Biochemist: What is the target, and where does the binder sit on it?

Structural biologist: It is a DUF427 domain-containing protein from Paracoccaceae. The modelled site spans a stretch of strand, neighbouring loops and part of a helix.

Biochemist: The target sequence is: MTDASDHTGLDLTIRPAEGKWVAYTGGAIYAETSAAIELVAGDLPPVIFFPRADVAMAFFDRSSKATHAPGMGEATHFSIDAKSKVLDSAALSYEAPEAGAEAIRDYVTFNTDVVTVEKH

The starting binder, a nanobody, is: QVQLQESGGGSVQAGGSLKLSCAASGRTSGIRSMGWFRQAPGQDREFVATISRLGSTEYADSVKGRFTISRDNAKNTGYLQMNSLKPEDTAVYYCAAGRPAASTDEDYFDYWGQGTQVTVSS

Predicted starting complex, target first:
């Protein structure tokens, strides 16, 4: 049996996110999709994931940084090379997710400290 | 590389209509946004309209309600329907294509057509 919760007692729910979603910073929208998924853990704000095909990956550089999220797996980090600046660790993806999080495989989520994610 | 070819420009009297087309060819798989910019003599090039793959649009205030941008993703072709044309719409119109999903900033458009002249006489 695959259980998506971590040992802190948070259950993870992965489900379609309704509507059209965008991710932008500076003068450009770097992702736009009507097929986003959201990850919900307890009362925390949902984390929005974009299908990789709907992300302008040409602006993204994979970094050597790797972090681990219990229940999700190892995150691959990306910087965004936006026109006049580079945004370090502005996006991440779980390219080999743990059991229970398979639905987010290769999706891209953004660091909302530096990238605005909005429902439209 | 990507090549953009505009068509549909010409001369028309004020109040008239024109429809511009922009056919993209080449390695178009990385193109997400399409847009139109224009440049009148002695003026900087200015944004006119942009459209994302999903059909989201933005327009310059000067053309809202009169111009409609559209695209046919299967044909890699963008269109600009220009209605209620005014003499101040006289310019060379450039098709542009970019890698971000959308932008109104010309610096985010990597590919440009050669331009097509639109002349609106009073």
């Amino acid at each position: 049996m695959t259980d998506a919760s971590d040992h802190t007692g948070l259950d993870l729910t992965i489900r379609p996110a309704e509507g059209k979603w965008v991710a932008y910073t500076g003068g450009a929208i770097y992702a736009e999709t009507s097929a986003a998924i959201e990850l919900v853990a307890g009362d925390l704000p949902p984390v929005i994931f974009f299908p990789r095909a709907d992300v302008a990956m040409a602006f993204f550089d994979r970094s050597s940084k790797a972090t681990h999220a219990p229940g999700m797996g190892e995150a691959t980090h990306f910087s965004i090379d936006a026109k006049s600046k580079v945004l370090d660790s502005a996006a991440l993806s779980y390219e080999a997710p743990e059991a229970g999080a398979e639905a987010i495989r290769d999706y891209v989520t953004f660091n909302t400290d530096v990238v605005t994610v909005e429902k439209h | 590389q990507v090549q953009l070819q505009e068509s549909g420009g010409g001369s028309v009297q004020a109040g008239g209509s024109l429809k511009l087309s922009c056919a993209a060819s080449g390695r178009t798989s990385g193109i997400r946004s399409m847009g139109w910019f224009r440049q009148a003599p002695g003026q900087d090039r200015e944004f006119v309209a942009t459209i994302s793959r999903l059909g989201s649009t933005e327009y310059a205030d000067s053309v809202k309600g009169r111009f409609t941008i559209s695209r046919d993703n299967a044909k890699n072709t963008g269109y600009l329907q220009m209605n209620s044309l005014k003499p101040e719409d006289t310019a060379v119109y450039y098709c542009a294509a970019g890698r971000p999903a959308a932008s109104t900033d010309e610096d985010y458009f990597d590919y440009w057509g050669q331009g097509t002249q639109v002349t609106v006489s009073s």

Structural biologist: Numbering runs sequentially along each chain, not by an antibody scheme. All structures and binding outcomes here are predictions, with no measurements behind them.

Biochemist: What is the verdict on Asp107Gly with Tyr108Asp, in CDR3?

Structural biologist: Highly detrimental, by prediction. In the starting design, our current lead, Asp107 forms a salt bridge with target Lys83. Tyr108 lies against target Gly27, Ala28, Phe59 and Lys83 and hydrogen-bonds to Tyr30. The mutant has no reliable placement on the target. Losing either the bridge or the ring could be responsible.

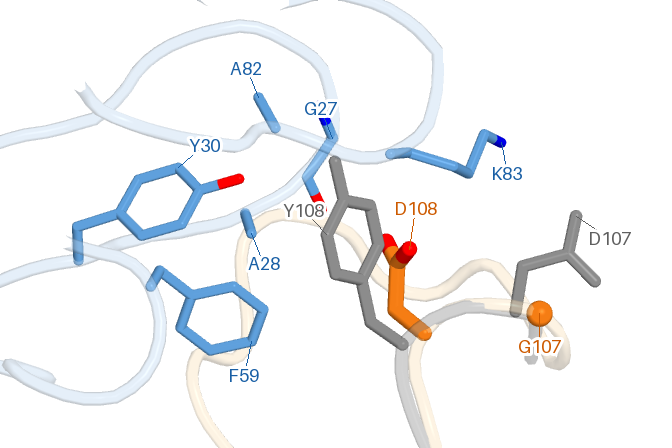
Asp107Gly and Tyr108Asp are overlaid on the earlier pose, with old side chains gray, new ones orange, and target residues including Tyr30, Phe59 and Lys83 blue. Throughout, dashed lines are the polar contacts of just the one model drawn; the text follows the consensus of the predictions, so the two can differ.

Biochemist: Is the Ser52Ala, Ser103Thr mutant a weaker or stronger partner?

Structural biologist: Much weaker, the prediction suggests. Ser52 in CDR2 hydrogen-bonds to target Glu32, while Ser103 in CDR3 bonds to the backbone of target Gly27 and touches Ala28. Alanine removes a hydroxyl, and threonine adds a methyl group. No dependable complex emerges, and the two effects cannot be separated.

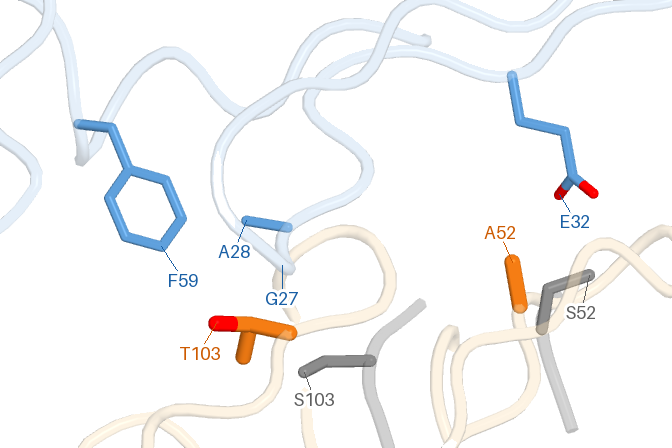
Ser52Ala and Ser103Thr appear with target Gly27, Ala28, Glu32 and Phe59.

Biochemist: Which better describes Ala102Phe with Tyr108Val: stronger than the current lead, or weaker?

Structural biologist: A far weaker predicted binder, with no clear docking position. Ala102 in CDR3 pairs backbone to backbone with target Ile29 and rests against it. Phenylalanine adds bulk there, while valine at 108 lacks tyrosine's reach and hydroxyl. Either could do the damage.

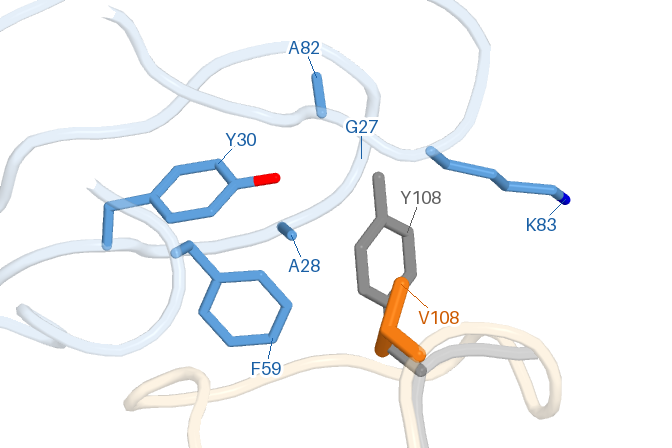
Tyr108Val appears with target Ala28, Tyr30, Phe59 and Lys83.

Biochemist: How would you rate Ser103Pro alone?

Structural biologist: Very harmful to computed binding, leaving the placement uncertain. Proline has no hydroxyl to offer the backbone of target Gly27. Its ring also restricts the binder's backbone, which may distort the adjacent pairing with target Ile29.

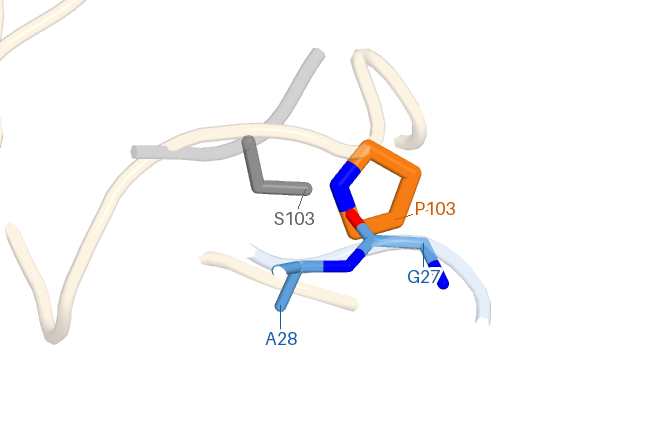
Ser103Pro is overlaid on the earlier pose beside target Gly27 and Ala28.

Biochemist: Could Leu54Lys with Ser103Asn give a tighter hold?

Structural biologist: No, a far looser one is predicted. Leu54 in CDR2 leans on target Lys20, Glu32 and Thr33, so a lysine there might be repelled by Lys20, despite the nearby acid. Asparagine may be too long to reproduce serine's bond to target Gly27. Without a trustworthy structure, both ideas remain guesses.

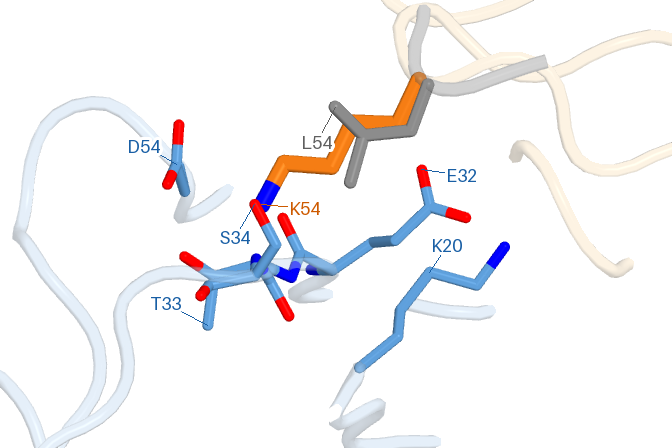
Leu54Lys is overlaid on the earlier pose near target Lys20, Glu32 and Thr33.

Biochemist: Your verdict on Ala102Thr with Tyr108Glu?

Structural biologist: Severely detrimental in the prediction, with no settled binding mode. Threonine puts a branched, polar group beside target Ile29. Glutamate replaces the ring against target Ala28 and Phe59 with a charge, probably a poor match for that nonpolar surface, though neither substitution is isolated.

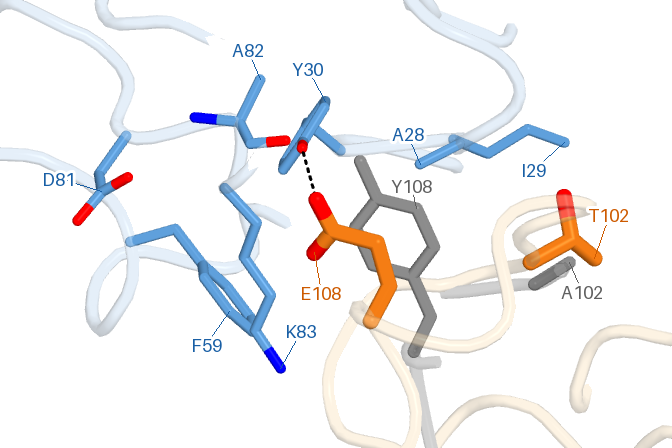
Ala102Thr and Tyr108Glu appear with target Ile29, Tyr30, Phe59 and Lys83.

Biochemist: Does Ser52Asp make a weaker or stronger partner?

Structural biologist: Much weaker, as modelled, and it cannot be placed with confidence. Serine can donate a hydrogen bond to target Glu32. Aspartate normally cannot, and it would bring one negative charge up against another.

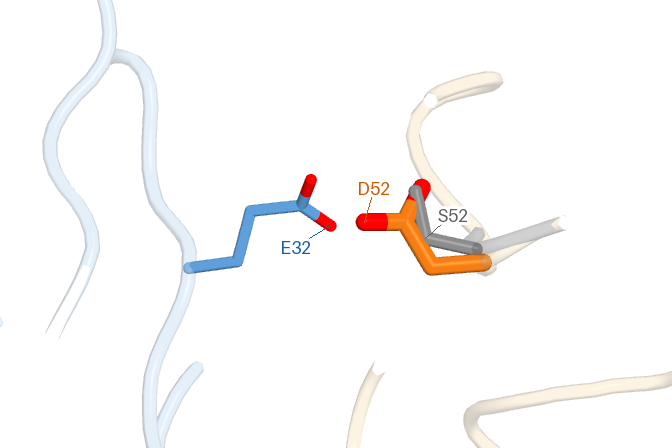
Ser52Asp is overlaid on the earlier pose beside target Glu32.

Biochemist: Is Ser56Leu, in CDR2, better described as a stronger binder than the current lead or a weaker one?

Structural biologist: A stronger predicted binder, and it becomes the current lead. Serine hydrogen-bonds to target Lys20 and Glu32, whereas leucine only grazes those residues, along with Val22 and His120. However, the binder's backbone gains hydrogen bonds, from Arg53 to target Glu32 and from Leu54 to target Lys20 and Glu32. Leucine may let the loop settle so that its backbone serves those charged groups.

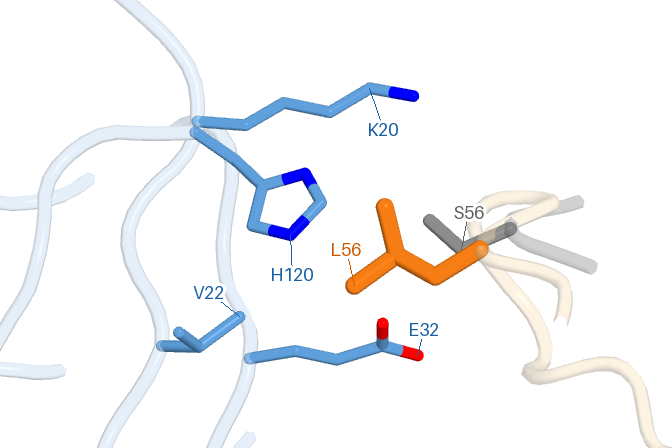
Ser56Leu appears with target Lys20, Val22, Glu32 and His120.

Biochemist: On that background, how do you rate Leu54Tyr with Tyr108Asn?

Structural biologist: Very harmful, by prediction, with no convincing complex. Tyrosine may crowd the spot where Leu54 meets target Glu32 and Thr33. Asparagine is probably too short to cover target Phe59 and bond to Tyr30 and the Ala82 backbone, as the lead's Tyr108 does. The blame could lie with either.

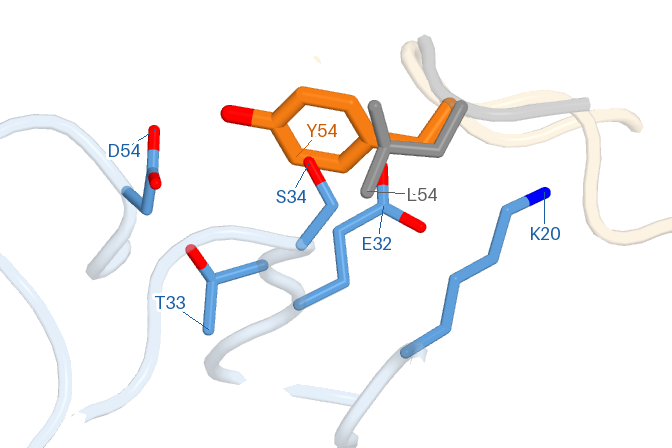
Leu54Tyr is overlaid on the earlier pose near target Lys20, Glu32 and Thr33.

Biochemist: Could Leu54Ser tighten the hold?

Structural biologist: No, the expected hold is looser. Serine keeps the backbone bonds to target Lys20 and Glu32 and adds side-chain bonds to both, but loses leucine's packing against Glu32 and Thr33. Hydrogen bonds must compete with water, so these may not repay the lost packing.

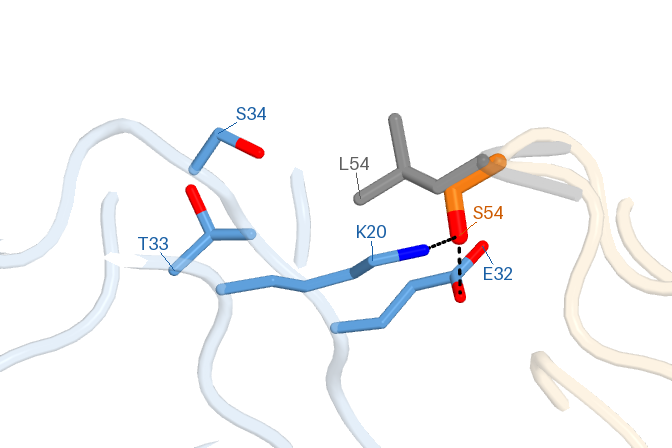
Leu54Ser appears with target Lys20, Glu32, Thr33 and Ser34.

Biochemist: What is the verdict on Tyr108Leu alone?

Structural biologist: Strongly detrimental to predicted binding, with no reliable docking. Leucine is hydrophobic, but lacks the flat ring that lies against target Phe59 and Lys83, and has no hydroxyl for hydrogen bonding. This isolates position 108 and suggests that hydrophobicity alone is insufficient there.

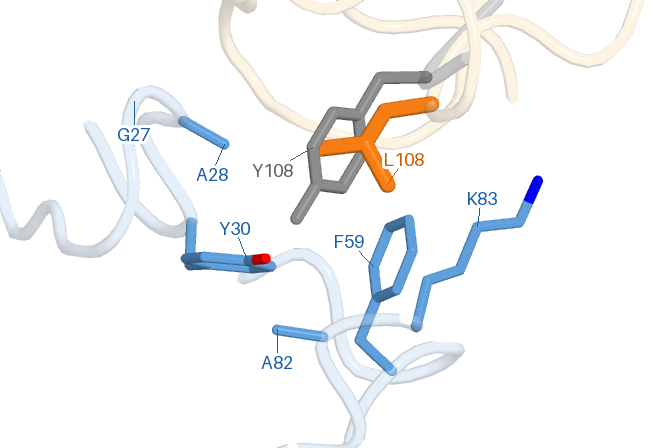
Tyr108Leu appears with target Tyr30, Phe59, Ala82 and Lys83.

Biochemist: Is Ala101Phe, in CDR3, a weaker or stronger partner?

Structural biologist: Far weaker, as computed. Alanine pairs with the backbone of target Ile29 and touches Ile29 and Glu32. Phenylalanine keeps all that and also reaches target Tyr30, Ala31, Asp54, Val55 and Ala56. But binder Arg32, in CDR1, loses its bonds to the backbone of target Ala53 and Val55, and binder Arg53 loses its backbone bond to target Glu32. The ring seems to gain contact by displacing its neighbours.

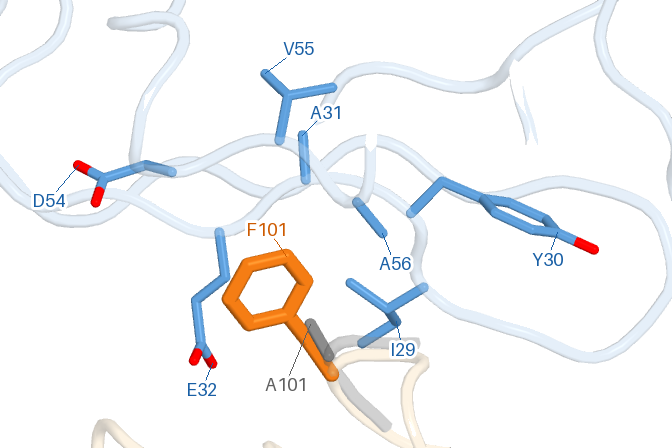
Ala101Phe appears with target Ile29 to Glu32 and Asp54 to Ala56.

Biochemist: Which fits Ser52Met: stronger than the current lead, or weaker?

Structural biologist: Much weaker in the prediction, with its position on the target unresolved. Methionine gives up the hydrogen bond to target Glu32 and needs more room. Together with the aspartate result, this suggests the position suits a small hydrogen-bond donor.

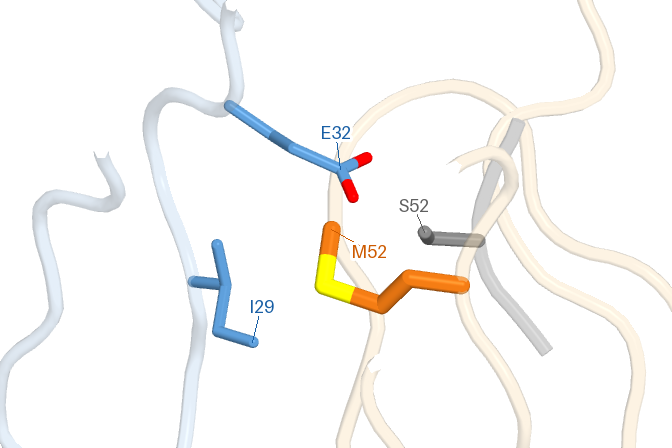
Ser52Met appears with target Ile29 and Glu32.

Biochemist: How would you rate Pro100Val with Ala102Leu, both in CDR3?

Structural biologist: Beneficial, by prediction, and both join Leu56 in the current lead. Valine keeps proline's contacts with target Ala28 and Phe59 and adds Tyr30. Leu102 retains alanine's backbone pairing and packing with target Ile29. Fuller coverage of this hydrophobic patch is a plausible reason, but neither substitution can take the credit alone.

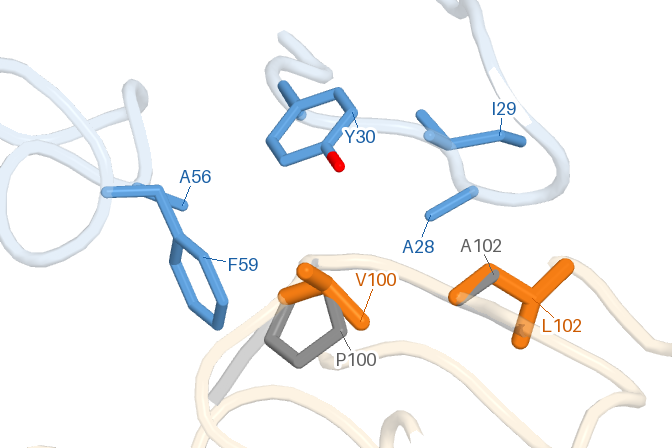
Pro100Val and Ala102Leu appear with target Ala28, Ile29, Tyr30 and Phe59.

Biochemist: Could Leu56Ala give this lead a tighter hold?

Structural biologist: No, the modelled hold loosens. Leucine now brushes target Val22, Ile29, Glu32 and His120, while alanine only skims Lys20 and Glu32. Such light contacts explain little, but they hint that leucine's bulk matters, beyond the mere absence of serine's hydroxyl.

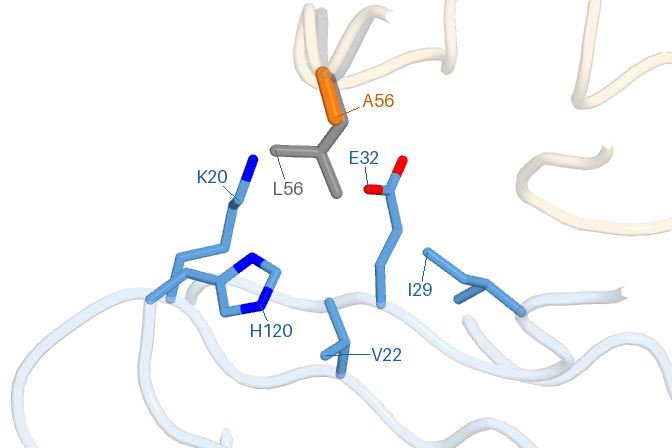
Leu56Ala appears with target Lys20, Val22, Ile29, Glu32 and His120.

Biochemist: And the verdict on Leu56Ser with Leu102Met?

Structural biologist: Detrimental, as predicted. Methionine keeps the same contacts with target Ile29. Serine regains its bonds to target Lys20 and Glu32, but Glu32 loses the backbone bonds from binder Arg53 and Leu54 and the contact with Ala101. That largely reverses the Ser56Leu rearrangement, pointing to position 56, although methionine may contribute.

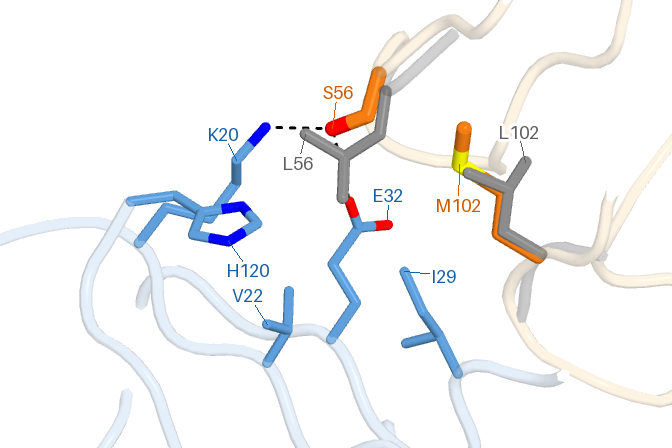
Leu56Ser and Leu102Met appear with target Lys20, Val22, Ile29 and Glu32.

Biochemist: Is the Leu102Arg, Tyr108Arg mutant a weaker or stronger partner?

Structural biologist: Far weaker, the prediction indicates. Arg102 preserves the contacts with target Ile29. Arg108 still bonds to target Tyr30 and touches Lys83, but loses tyrosine's packing against Ala28, Tyr30 and Phe59 and its bonds to the Gly26 and Ala82 backbones. Binder Ser103 also leaves target Ala28. New salt bridges from binder Asp105 and Asp107 to target Lys83 apparently cannot compensate. The losses implicate position 108 without clearing Arg102.

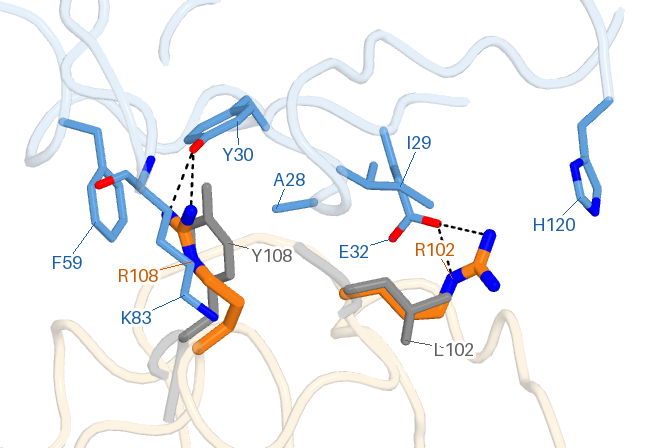
Leu102Arg and Tyr108Arg appear with target Ala28, Ile29, Tyr30, Phe59 and Lys83.

Biochemist: Which design comes out best overall?

Structural biologist: The one carrying Ser56Leu, Pro100Val and Ala102Leu, which is predicted to bind far better than the start and has a confidently modelled interface. Its sequence is: QVQLQESGGGSVQAGGSLKLSCAASGRTSGIRSMGWFRQAPGQDREFVATISRLGLTEYADSVKGRFTISRDNAKNTGYLQMNSLKPEDTAVYYCAAGRVALSTDEDYFDYWGQGTQVTVSS

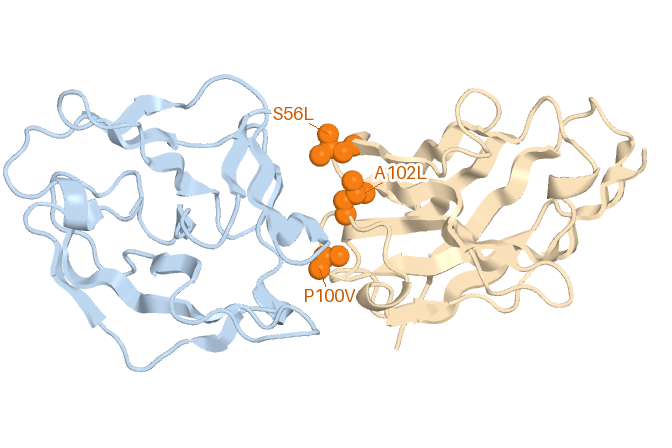
The whole final complex shows the target in pale blue, the binder in pale orange, and side chains that differ from the start as orange spheres.

Biochemist: So what does this target want from a binder?

Structural biologist: The predictions favor a CDR3 whose backbone at 101 and 102 pairs with target Ile29, while Tyr108 covers target Ala28, Tyr30 and Phe59 and hydrogen-bonds around that patch. They favor a small residue at 101, serine at 103, and valine at 100 together with leucine at 102.

Around target Glu32, they favor a small donor at binder position 52 and leucines at 54 and 56, with the CDR2 backbone supplying further hydrogen bonds. Binder Arg32 should stay within reach of the backbone of target Ala53 and Val55.

They disfavor replacing Tyr108 with leucine, and every paired change that removes that ring also fares badly. Also disfavored are an acid or a long chain at 52, proline at 103 and a bulky ring at 101. Extra contacts do not improve predicted binding here when they cost the packing at 54 or 108, or the backbone hydrogen bonds nearby.